A binder for this site must cover a patch of oily and aromatic side chains while also accommodating the exposed backbone groups and charges around it. Water is readily displaced from the first kind of surface, but a polar group stripped of water needs a new partner. The target was a thiamine pyrophosphate enzyme TPP-binding domain-containing protein from the Patescibacteria group, and the binder was a nanobody. Every structure and effect described here was predicted, and none rests on a binding measurement.

Target sequence: MTIDNIRSQIAPTWCPGCYDFIMYLGIENALKALDIPKEKVVIVYDIGCIGNMADFFKTYAVHSLHGRSIPTAIGIKLANPELTVIVVGGDGGIYGEGTGHFIAWARSSVDISVFVSNNNLYSLTTGQTSPTTPKGSKTKSTPLGTPNEPIDPVPLAKAVNPEIDAVSVDGHNPIEVIAAFKKAILHPGFSLVDCRQICVTFGKQLDS

Starting nanobody: EVQLVESGGGLVQAGGSLRLSCVASGIDISDDLLAWYRQPPGNERDWVATIVRGNTFYADSVKGRFTVSRDNAKNTLYLQMNSLEPEDTATYYCWDFEADIWGQGTLVTVSS

This is the structural model for those sequences.
Amino acid sequence: MTIDNIRSQIAPTWCPGCYDFIMYLGIENALKALDIPKEKVVIVYDIGCIGNMADFFKTYAVHSLHGRSIPTAIGIKLANPELTVIVVGGDGGIYGEGTGHFIAWARSSVDISVFVSNNNLYSLTTGQTSPTTPKGSKTKSTPLGTPNEPIDPVPLAKAVNPEIDAVSVDGHNPIEVIAAFKKAILHPGFSLVDCRQICVTFGKQLDS
Amino acid sequence: EVQLVESGGGLVQAGGSLRLSCVASGIDISDDLLAWYRQPPGNERDWVATIVRGNTFYADSVKGRFTVSRDNAKNTLYLQMNSLEPEDTATYYCWDFEADIWGQGTLVTVSS
């Protein structure tokens, strides 16, 4: 029987068909498969649509300042190394607002797992250009097209730590997401799972 | 008893079409995250398509040829497979990701 003791009584409030549901269920499935009880889990949430997940799980939760989820998670793990510490954030929070912290701490051996909802947009604030938005894309914040090449977070992470567990996965494939989350949690160091997905509400802007 | 049962598989010539069905019993699947996977002979299961409420997404290898859909009145998930190729030969499985239950699979063989 699937156990729902990690789920809170608050039903997820994401847009209908939002692929953040896969990450939510993926975290639940990964923790269940690894037999990790909710009392040993801390999830640090960055600001963004995915960050609303803080209301949907019964694990210990910290809702950090925008772009500060990684240093918060590092501090928690260093204070109590026996905890499973997960960071959940959007591409805007992790790769934009938190770029410096991401790079600085990706170099480390501190055992946290960073799971990114990467839909190439700041979706919570109505679909502005993010650091991963493809060049030339017309969004609310770049109506003539974004002028910059997007960052590619996995090669960037590997450039600062060649031994890092960093992967981009298709965020629409539940088995791929679950497998990557399990591997990241088991990895004895800093891990990144970049879940590439389409925002069902704002992602059509990227078809320009 | 909760189960998913796939049907509609069989032998088809390359270029042909099949429609697979996945009928749920003992569980209401109308709001669930559902997926189709396939296992080619001697290989691991590959993702085919996901349906999340009203939204669909497809593996690149099937995009434009396959359509996933559901009929909530019949508690059934469908996979319409057009322009079939020999590489589509596999056992096809439906999965209710939220309930973590799989069907038994239905074999599709595409001959050249």
């Amino acid at each position: 029987m699937t156990i729902d003791n990690i789920r809170s009584q608050i039903a997820p409030t994401w847009c209908p068909g939002c692929y953040d549901f896969i990450m939510y269920l993926g975290i639940e499935n990964a923790l269940k498969a690894l037999d990790i009880p909710k009392e040993k889990v801390v999830i640090v949430y960055d600001i963004g649509c995915i960050g609303n997940m803080a209301d949907f799980f019964k694990t210990y939760a910290v809702h950090s300042l925008h772009g500060r989820s990684i240093p918060t998670a590092i501090g928690i793990k260093l204070a109590n190394p026996e905890l499973t510490v997960i960071v959940v954030g959007g591409d805007g929070g992790i790769y934009g607002e938190g770029t410096g912290h991401f790079i600085a701490w990706a170099r480390s051996s501190v055992d946290i797992s960073v799971f990114v909802s990467n839909n190439n947009l700041y979706s919570l604030t109505t679909g502005q250009t993010s650091p991963t938005t493809p060049k030339g894309s017309k969004t609310k914040s770049t109506p003539l097209g974004t002028p910059n090449e997007p960052i590619d977070p996995v090669p960037l992470a590997k450039a600062v730590n060649p031994e890092i567990d960093a992967v981009s996965v298709d965020g629409h494939n539940p088995i791929e997401v679950i497998a990557a989350f399990k591997k990241a949690i088991l990895h004895p160091g800093f891990s990144l799972v970049d879940c590439r997905q389409i925002c069902v509400t704002f992602g059509k802007q990227l078809d320009s | 008893e909760v189960q998913l049962v796939e049907s509609g598989g069989g032998l088809v010539q390359a270029g042909g079409s099949l429609r697979l069905s996945c009928v749920a019993s003992g569980i209401d699947i109308s709001d669930d995250l559902l997926a189709w996977y396939r296992q080619p002979p001697g290989n691991e299961r590959d993702w085919v398509a996901t349906i999340v409420r009203g939204n669909t997404f497809y593996a690149d290898s099937v995009k434009g040829r396959f359509t996933v859909s559901r009929d909530n009145a019949k508690n059934t998930l469908y996979l319409q497979m057009n322009s079939l190729e020999p590489e589509d030969t596999a056992t096809y499985y439906c999965w209710d990701f939220e309930a973590d239950i799989w069907g038994q699979g239905t074999l599709v063989t595409v001959s050249s």

Residues were numbered sequentially along each chain, not by an antibody scheme. Each variant was built on the current lead and compared with it.

The first variant, L33M, altered a CDR1 leucine that lay against target Ile22. The modelled interaction got weaker, and no reliable pose emerged to show why. The starting design remained the lead.

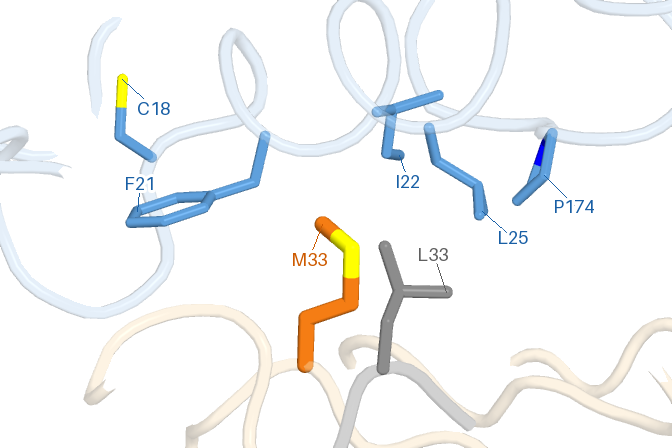
L33M near target Ile22, Leu25 and Pro174, with the old side chain gray, the new one orange and target residues blue. The close-ups each come from a single predicted structure, whose polar contacts are dashed; some don't hold up in repeat predictions, and the text doesn't count them.

R53F+F57Y+F97D involved two loops. In CDR2, Arg53 had touched target Pro16 and Phe21, and Phe57 target His172 and Ile198; in CDR3, Phe97 had covered target Ile22, Leu25, Pro174 and Ile178. The modelled interaction got stronger, and this became the current lead. The pose shifted, setting Phe53 against target Phe21, Tyr24 and Leu25, while Tyr57 spanned target Gly17, Cys18, Tyr19 and Ile22 and hydrogen-bonded to the Cys18 backbone. Asp97 bonded to target Asn29, though near the like-charged Glu28. The new pose plausibly matched the surface better, but no single change could take the credit.

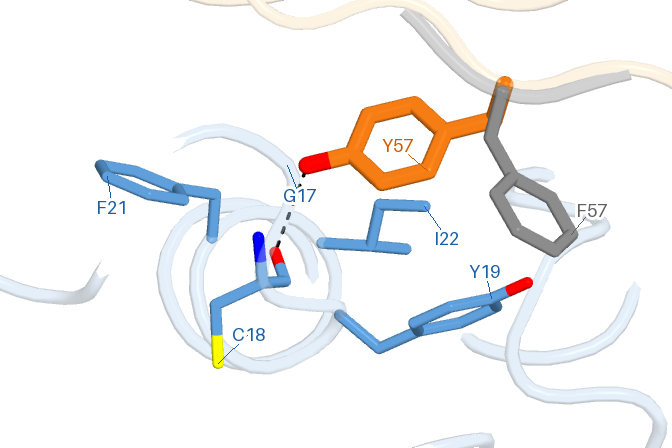
F57Y near target Cys18, Tyr19 and Ile22, with the old binder laid onto the new pose.

V52I+F53W+N55L enlarged three CDR2 residues. Val52 had touched target Leu25, Phe53 the Phe21, Tyr24 and Leu25 patch, and Asn55 had hydrogen-bonded to the target's Gly17 backbone. The modelled interaction became far weaker, with no dependable pose. Leucine's inability to make that bond may have contributed.

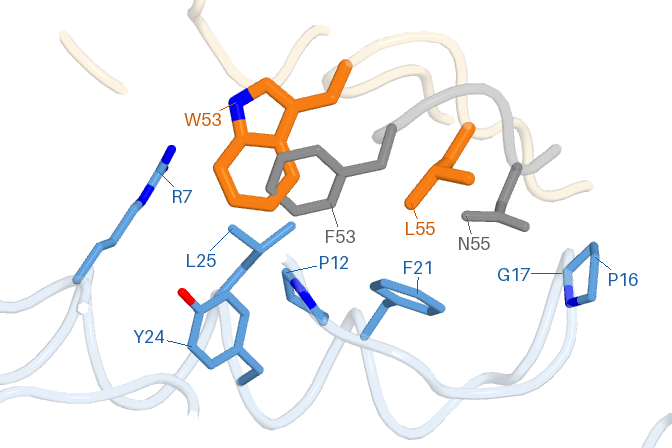
F53W and N55L near target Pro16, Gly17, Phe21 and Tyr24.

L33M was then tried in the shifted pose, where Leu33 touched target Ile22, Leu25 and Pro174. This time the modelled interaction strengthened, and Met33 was carried forward. It met the same three residues, so the contacts did not explain the gain, although a flexible chain may have fitted this pose better. The same change had given opposite results in two backgrounds.

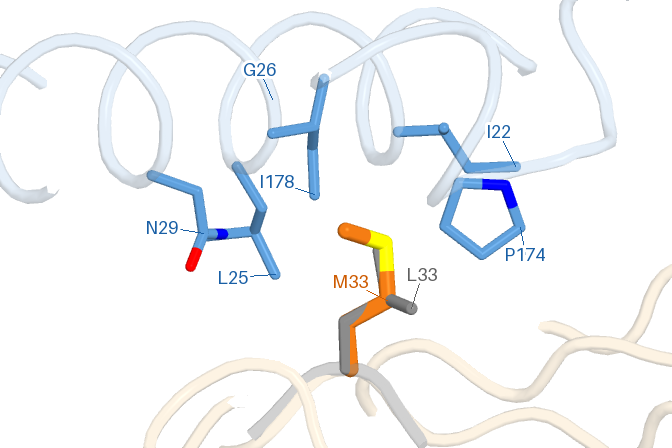
L33M near target Ile22, Leu25 and Pro174.

In V52I+Y57Q+E98L, Val52 had touched target Leu25, Tyr57 had lain across the target's Gly17 to Ile22 stretch and His172, and CDR3's Glu98 had formed a salt bridge with target Lys32. A weaker modelled interaction followed. Ile52 reached more hydrophobic surface and Gln57 bonded to the target backbone, but the ring and salt bridge were gone, as was the bond from binder Thr50 to the target's His172 backbone. Any of these losses might have been responsible.

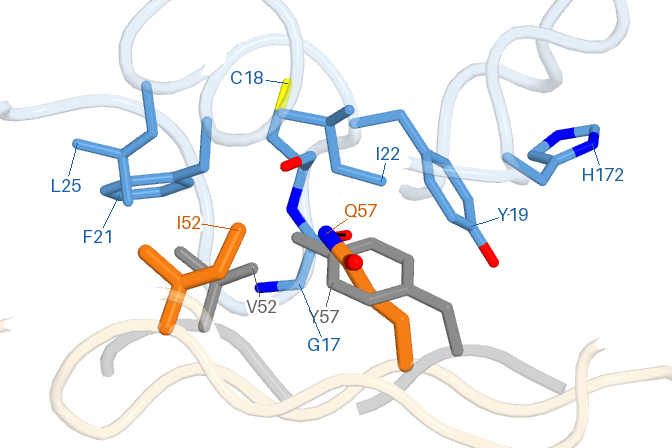
Y57Q and V52I near target Gly17, Cys18, Ile22 and Leu25.

D97S replaced the aspartate that bonded to target Asn29 close to Glu28. The modelled interaction got stronger, giving a new lead. Ser97 kept the hydrogen bond without the negative charge, so a small, neutral side chain probably relieved repulsion while taking up little room.

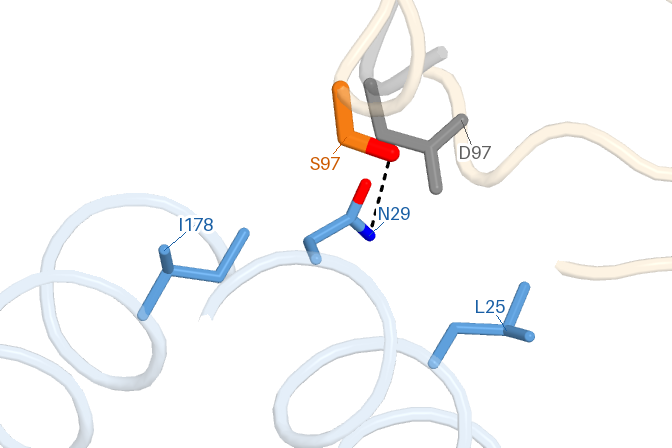
D97S near target Leu25, Asn29 and Ile178.

N55M+Y57M+S97R exchanged three residues that hydrogen-bonded to the target: Asn55 to the Gly17 backbone, Tyr57 to the Cys18 backbone and Ser97 to Asn29. The modelled interaction was much weaker. Both methionines made nonpolar contacts but no backbone bonds. Arg97 formed a salt bridge with target Glu28, yet approached the positive Arg7, and binder Val52 lost its hold on target Phe21 and Leu25. One new ion pair apparently could not offset these disturbances.

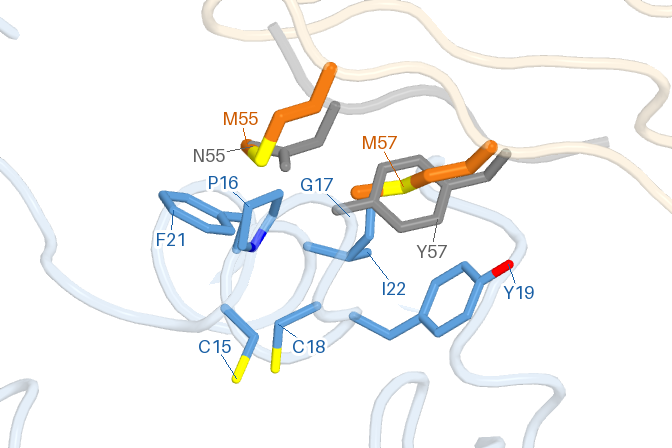
Y57M and N55M near target Gly17, Cys18, Tyr19 and Phe21.

D32N+M33L+Y57F altered CDR1's Asp32, which only grazed target Leu25, together with Met33 on its hydrophobic patch and Tyr57 beside target Cys18. The modelled interaction was essentially unchanged, and the lead stood. Asn32 stayed peripheral, and Leu33 and Phe57 preserved the packing. The bond to Cys18 disappeared, suggesting that the ring mattered more than its hydroxyl.

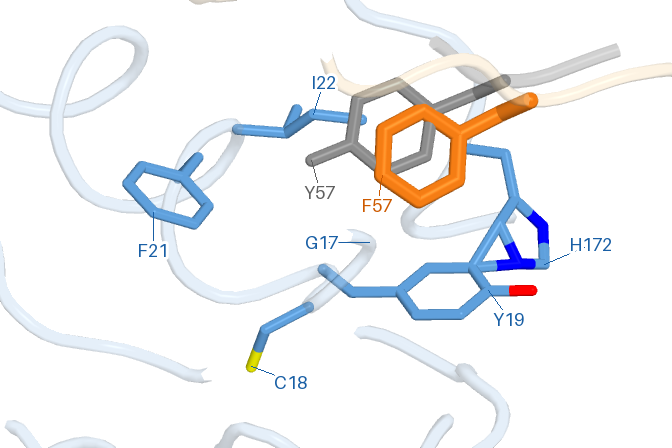
Y57F near target Cys18, Tyr19, Ile22 and His172.

F53W alone enlarged the ring resting on target Phe21, Tyr24 and Leu25. The modelled interaction held steady, so Phe53 stayed. Trp53 additionally reached target Pro12, but binder residues 52 and 57 each lost a contact, perhaps cancelling the benefit.

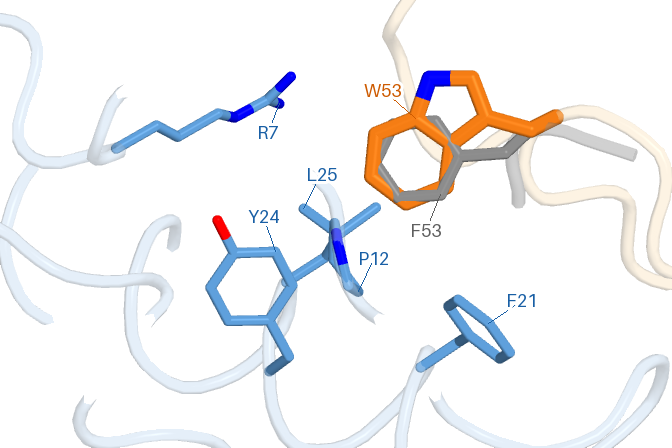
F53W near target Pro12, Phe21, Tyr24 and Leu25.

N55F replaced the amide that bonded to the target's Gly17 backbone and touched Phe21. This weakened the modelled interaction. Phe55 lay against target Pro16, Gly17 and Phe21, but the bond was lost, along with that between binder Thr50 and target His172. Exposed backbone here seemed to need a polar partner more than extra hydrophobic cover.

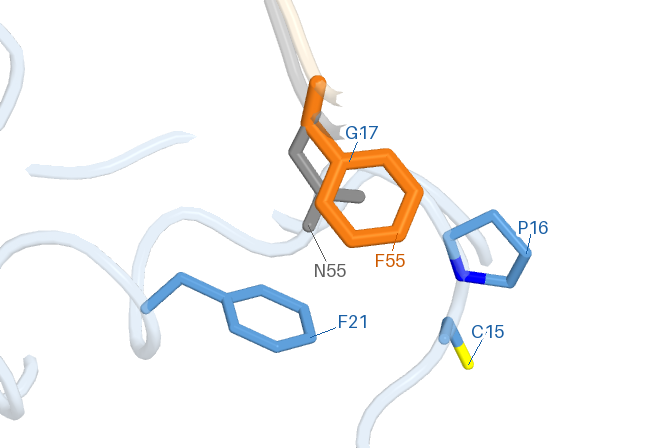
N55F near target Pro16, Gly17 and Phe21.

M33L+F53L+Y57F varied the binder residues covering target Ile22, Leu25 and Pro174 (Met33), Phe21 and Tyr24 (Phe53), and Cys18 and Tyr19 (Tyr57). The modelled interaction was about the same, and the changes were not kept. Each replacement packed against the same neighbours as before, implying some tolerance for similar hydrophobic side chains.

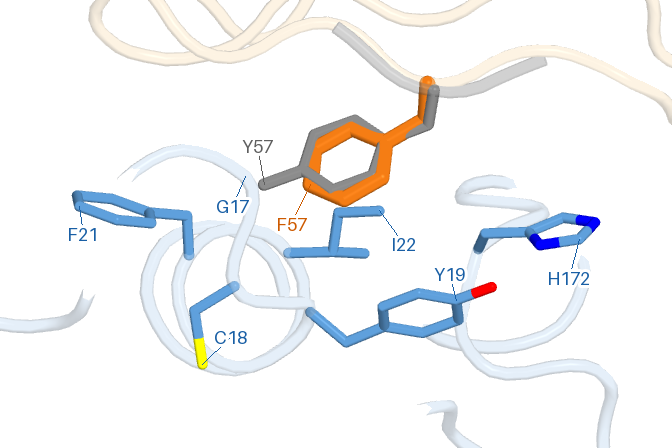
Y57F near target Gly17, Cys18, Tyr19 and Ile22.

T50F+F53M+W95V altered Phe53 on the target's Phe21 patch, CDR2's Thr50, bonded to the target's His172 backbone, and CDR3's Trp95, which covered target Pro174, Ile175 and Ile178. The modelled interaction weakened sharply, and no pose could be trusted. Replacing a compact hydrogen bonder with a ring while shrinking a broad hydrophobic contact may have spoiled the fit.

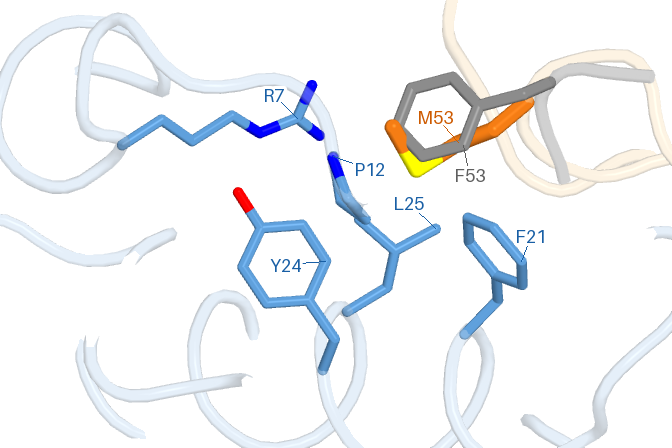
F53M near target Phe21, Tyr24 and Leu25.

M33F+F53W+E98N enlarged Met33 and Phe53, which both touched target Leu25, and neutralized Glu98, then paired with target Arg7 and Lys32. The result was a far weaker modelled interaction. Phe33 left target Pro174 for Phe21, Trp53 lost Tyr24 and Leu25, and binder Thr50 and Ser97 lost their hydrogen bonds, although Asn98 bonded to target Lys32. Since Trp53 alone had been tolerated, crowding by Phe33 was a plausible cause.

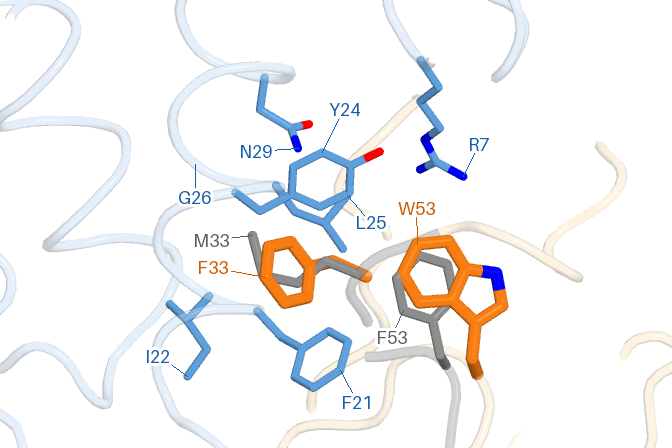
M33F and F53W near target Phe21, Ile22, Tyr24 and Leu25.

E98K reversed a charge that bridged target Arg7 and Lys32 but also sat near Glu28. The modelled interaction scarcely moved, and the lead was retained. Lys98 merely brushed target Asn29. The salt bridges had apparently been worth little overall, perhaps because of the nearby repulsion.

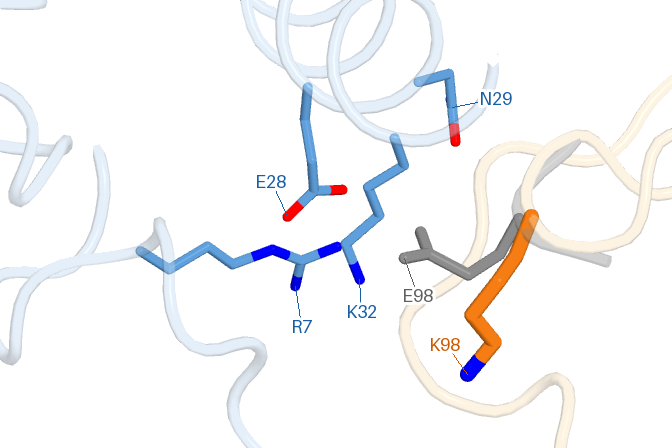
E98K near target Arg7, Glu28, Asn29 and Lys32.

In D31N+F53L+S97N, the backbone of CDR1's Asp31 had bonded to target Arg7, Phe53 had covered target Phe21, Tyr24 and Leu25, and Ser97 had bonded to target Asn29. The modelled interaction got weaker. Asn31 lost its bond and Leu53 slid from Leu25 toward Pro12, while Asn97 added bonds to target Asn29 and the Leu25 backbone. Those extra bonds may not have repaid the cost of fitting a larger residue.

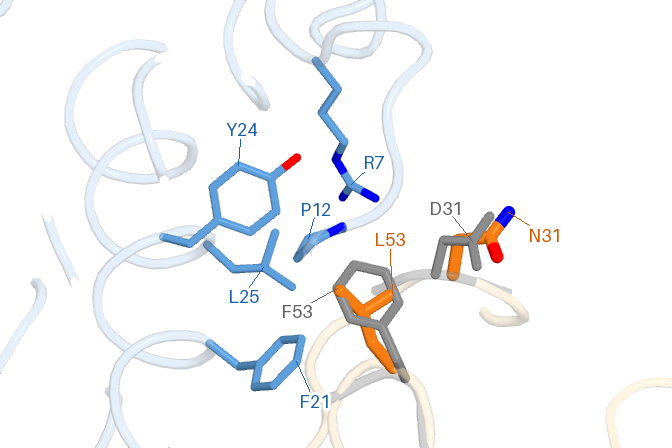
F53L and D31N near target Arg7, Pro12, Phe21 and Tyr24.

S97M put a long, nonpolar chain in place of the serine bonded to target Asn29. The modelled interaction became much weaker, without a credible pose. This suggested limited room, or poor tolerance of an oily group, at position 97 in the shifted pose.

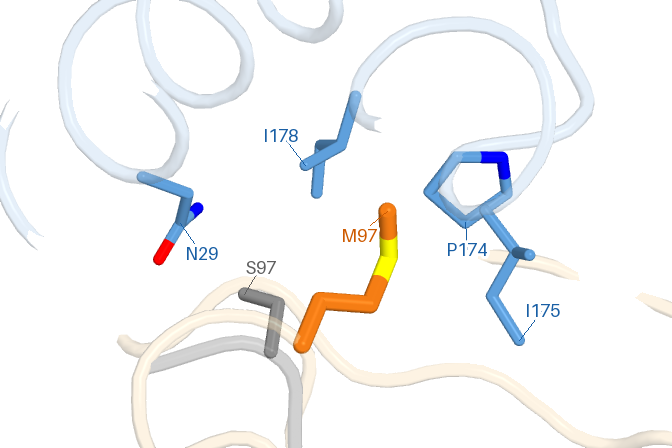
S97M near target Asn29, Pro174 and Ile178, with the variant laid onto the earlier design's pose.

F53W+Y57H+E98K altered Phe53 on the target's Phe21 patch, Tyr57 along the target's Gly17 to Ile22 stretch, and Glu98 between target Arg7 and Lys32. The modelled interaction got stronger, and the variant became the current lead. Trp53 added target Pro12, His57 rested on target Tyr19, Ile22 and His172, and the Lys98 backbone bonded to target Lys32. Binder Ala35 and Thr50 gained packing, while Ser97 lost its bond. F53W and E98K had each been neutral alone, so the gain probably came from His57 or from the combination.

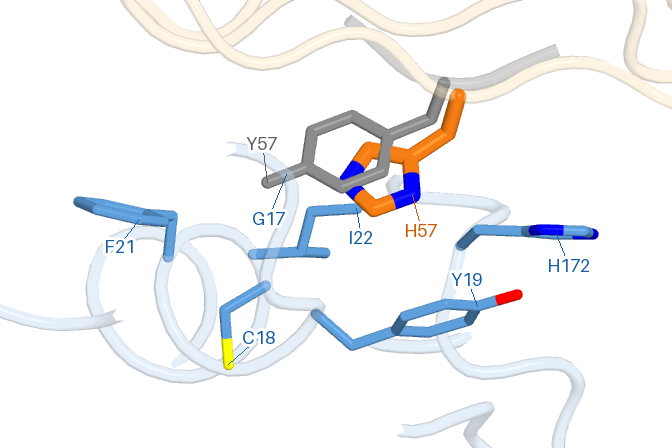
Y57H near target Tyr19, Ile22 and His172.

N55R+H57Y+S97M replaced Asn55, bonded to the target's Gly17 backbone, His57, lying on target Tyr19, Ile22 and His172, and Ser97, now hardly touching target Asn29. The modelled interaction was far weaker, and no convincing pose was found. Met97 had already been damaging alone and may have been so again.

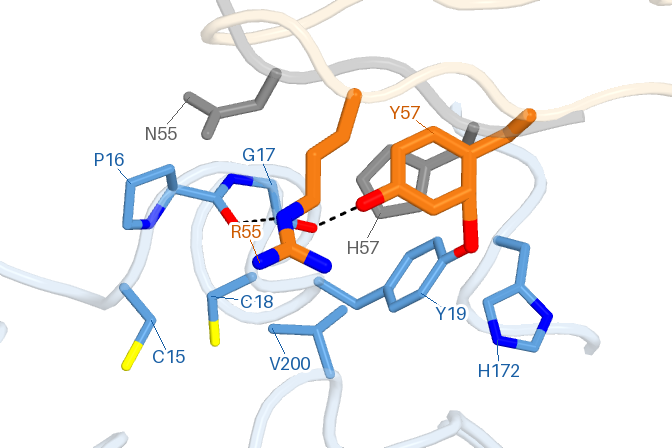
H57Y and N55R near target Gly17, Cys18, Tyr19 and His172.

The best design overall therefore carried L33M+R53W+F57H+F97S+E98K. Its predicted interface was confident, and its modelled interaction was far stronger than that of the starting nanobody.

Final nanobody: EVQLVESGGGLVQAGGSLRLSCVASGIDISDDMLAWYRQPPGNERDWVATIVWGNTHYADSVKGRFTVSRDNAKNTLYLQMNSLEPEDTATYYCWDSKADIWGQGTLVTVSS

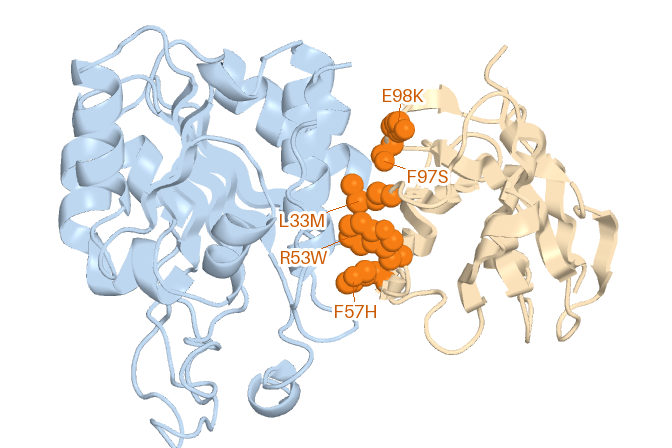
The final complex, with the target pale blue, the binder pale orange and side chains that differ from the start as orange spheres.

The predictions favored hydrophobic cover for the target's Phe21 to Leu25 helical face: methionine or leucine at binder position 33, valine at 52, and a sizeable nonpolar residue such as tryptophan or phenylalanine at 53. Position 57 did best with a ring against target Tyr19, Ile22 and His172. Binder Tyr37, Trp47, Thr50, Trp95 and Trp102 held the target's His172 to Ile178 segment in the best design, though none was tested alone.

Around this core, the predictions favored compact polar residues: Thr50 and Asn55 bonded to target backbone, and a small, neutral serine at 97. Position 98 accepted either charge. They disfavored bulky or oily replacements at 55 and, in the shifted pose, long side chains at 97, and less conclusively a ring at 33 or 50. Extra contacts tended not to help when they came at the expense of the backbone hydrogen bonds from Thr50 and Asn55.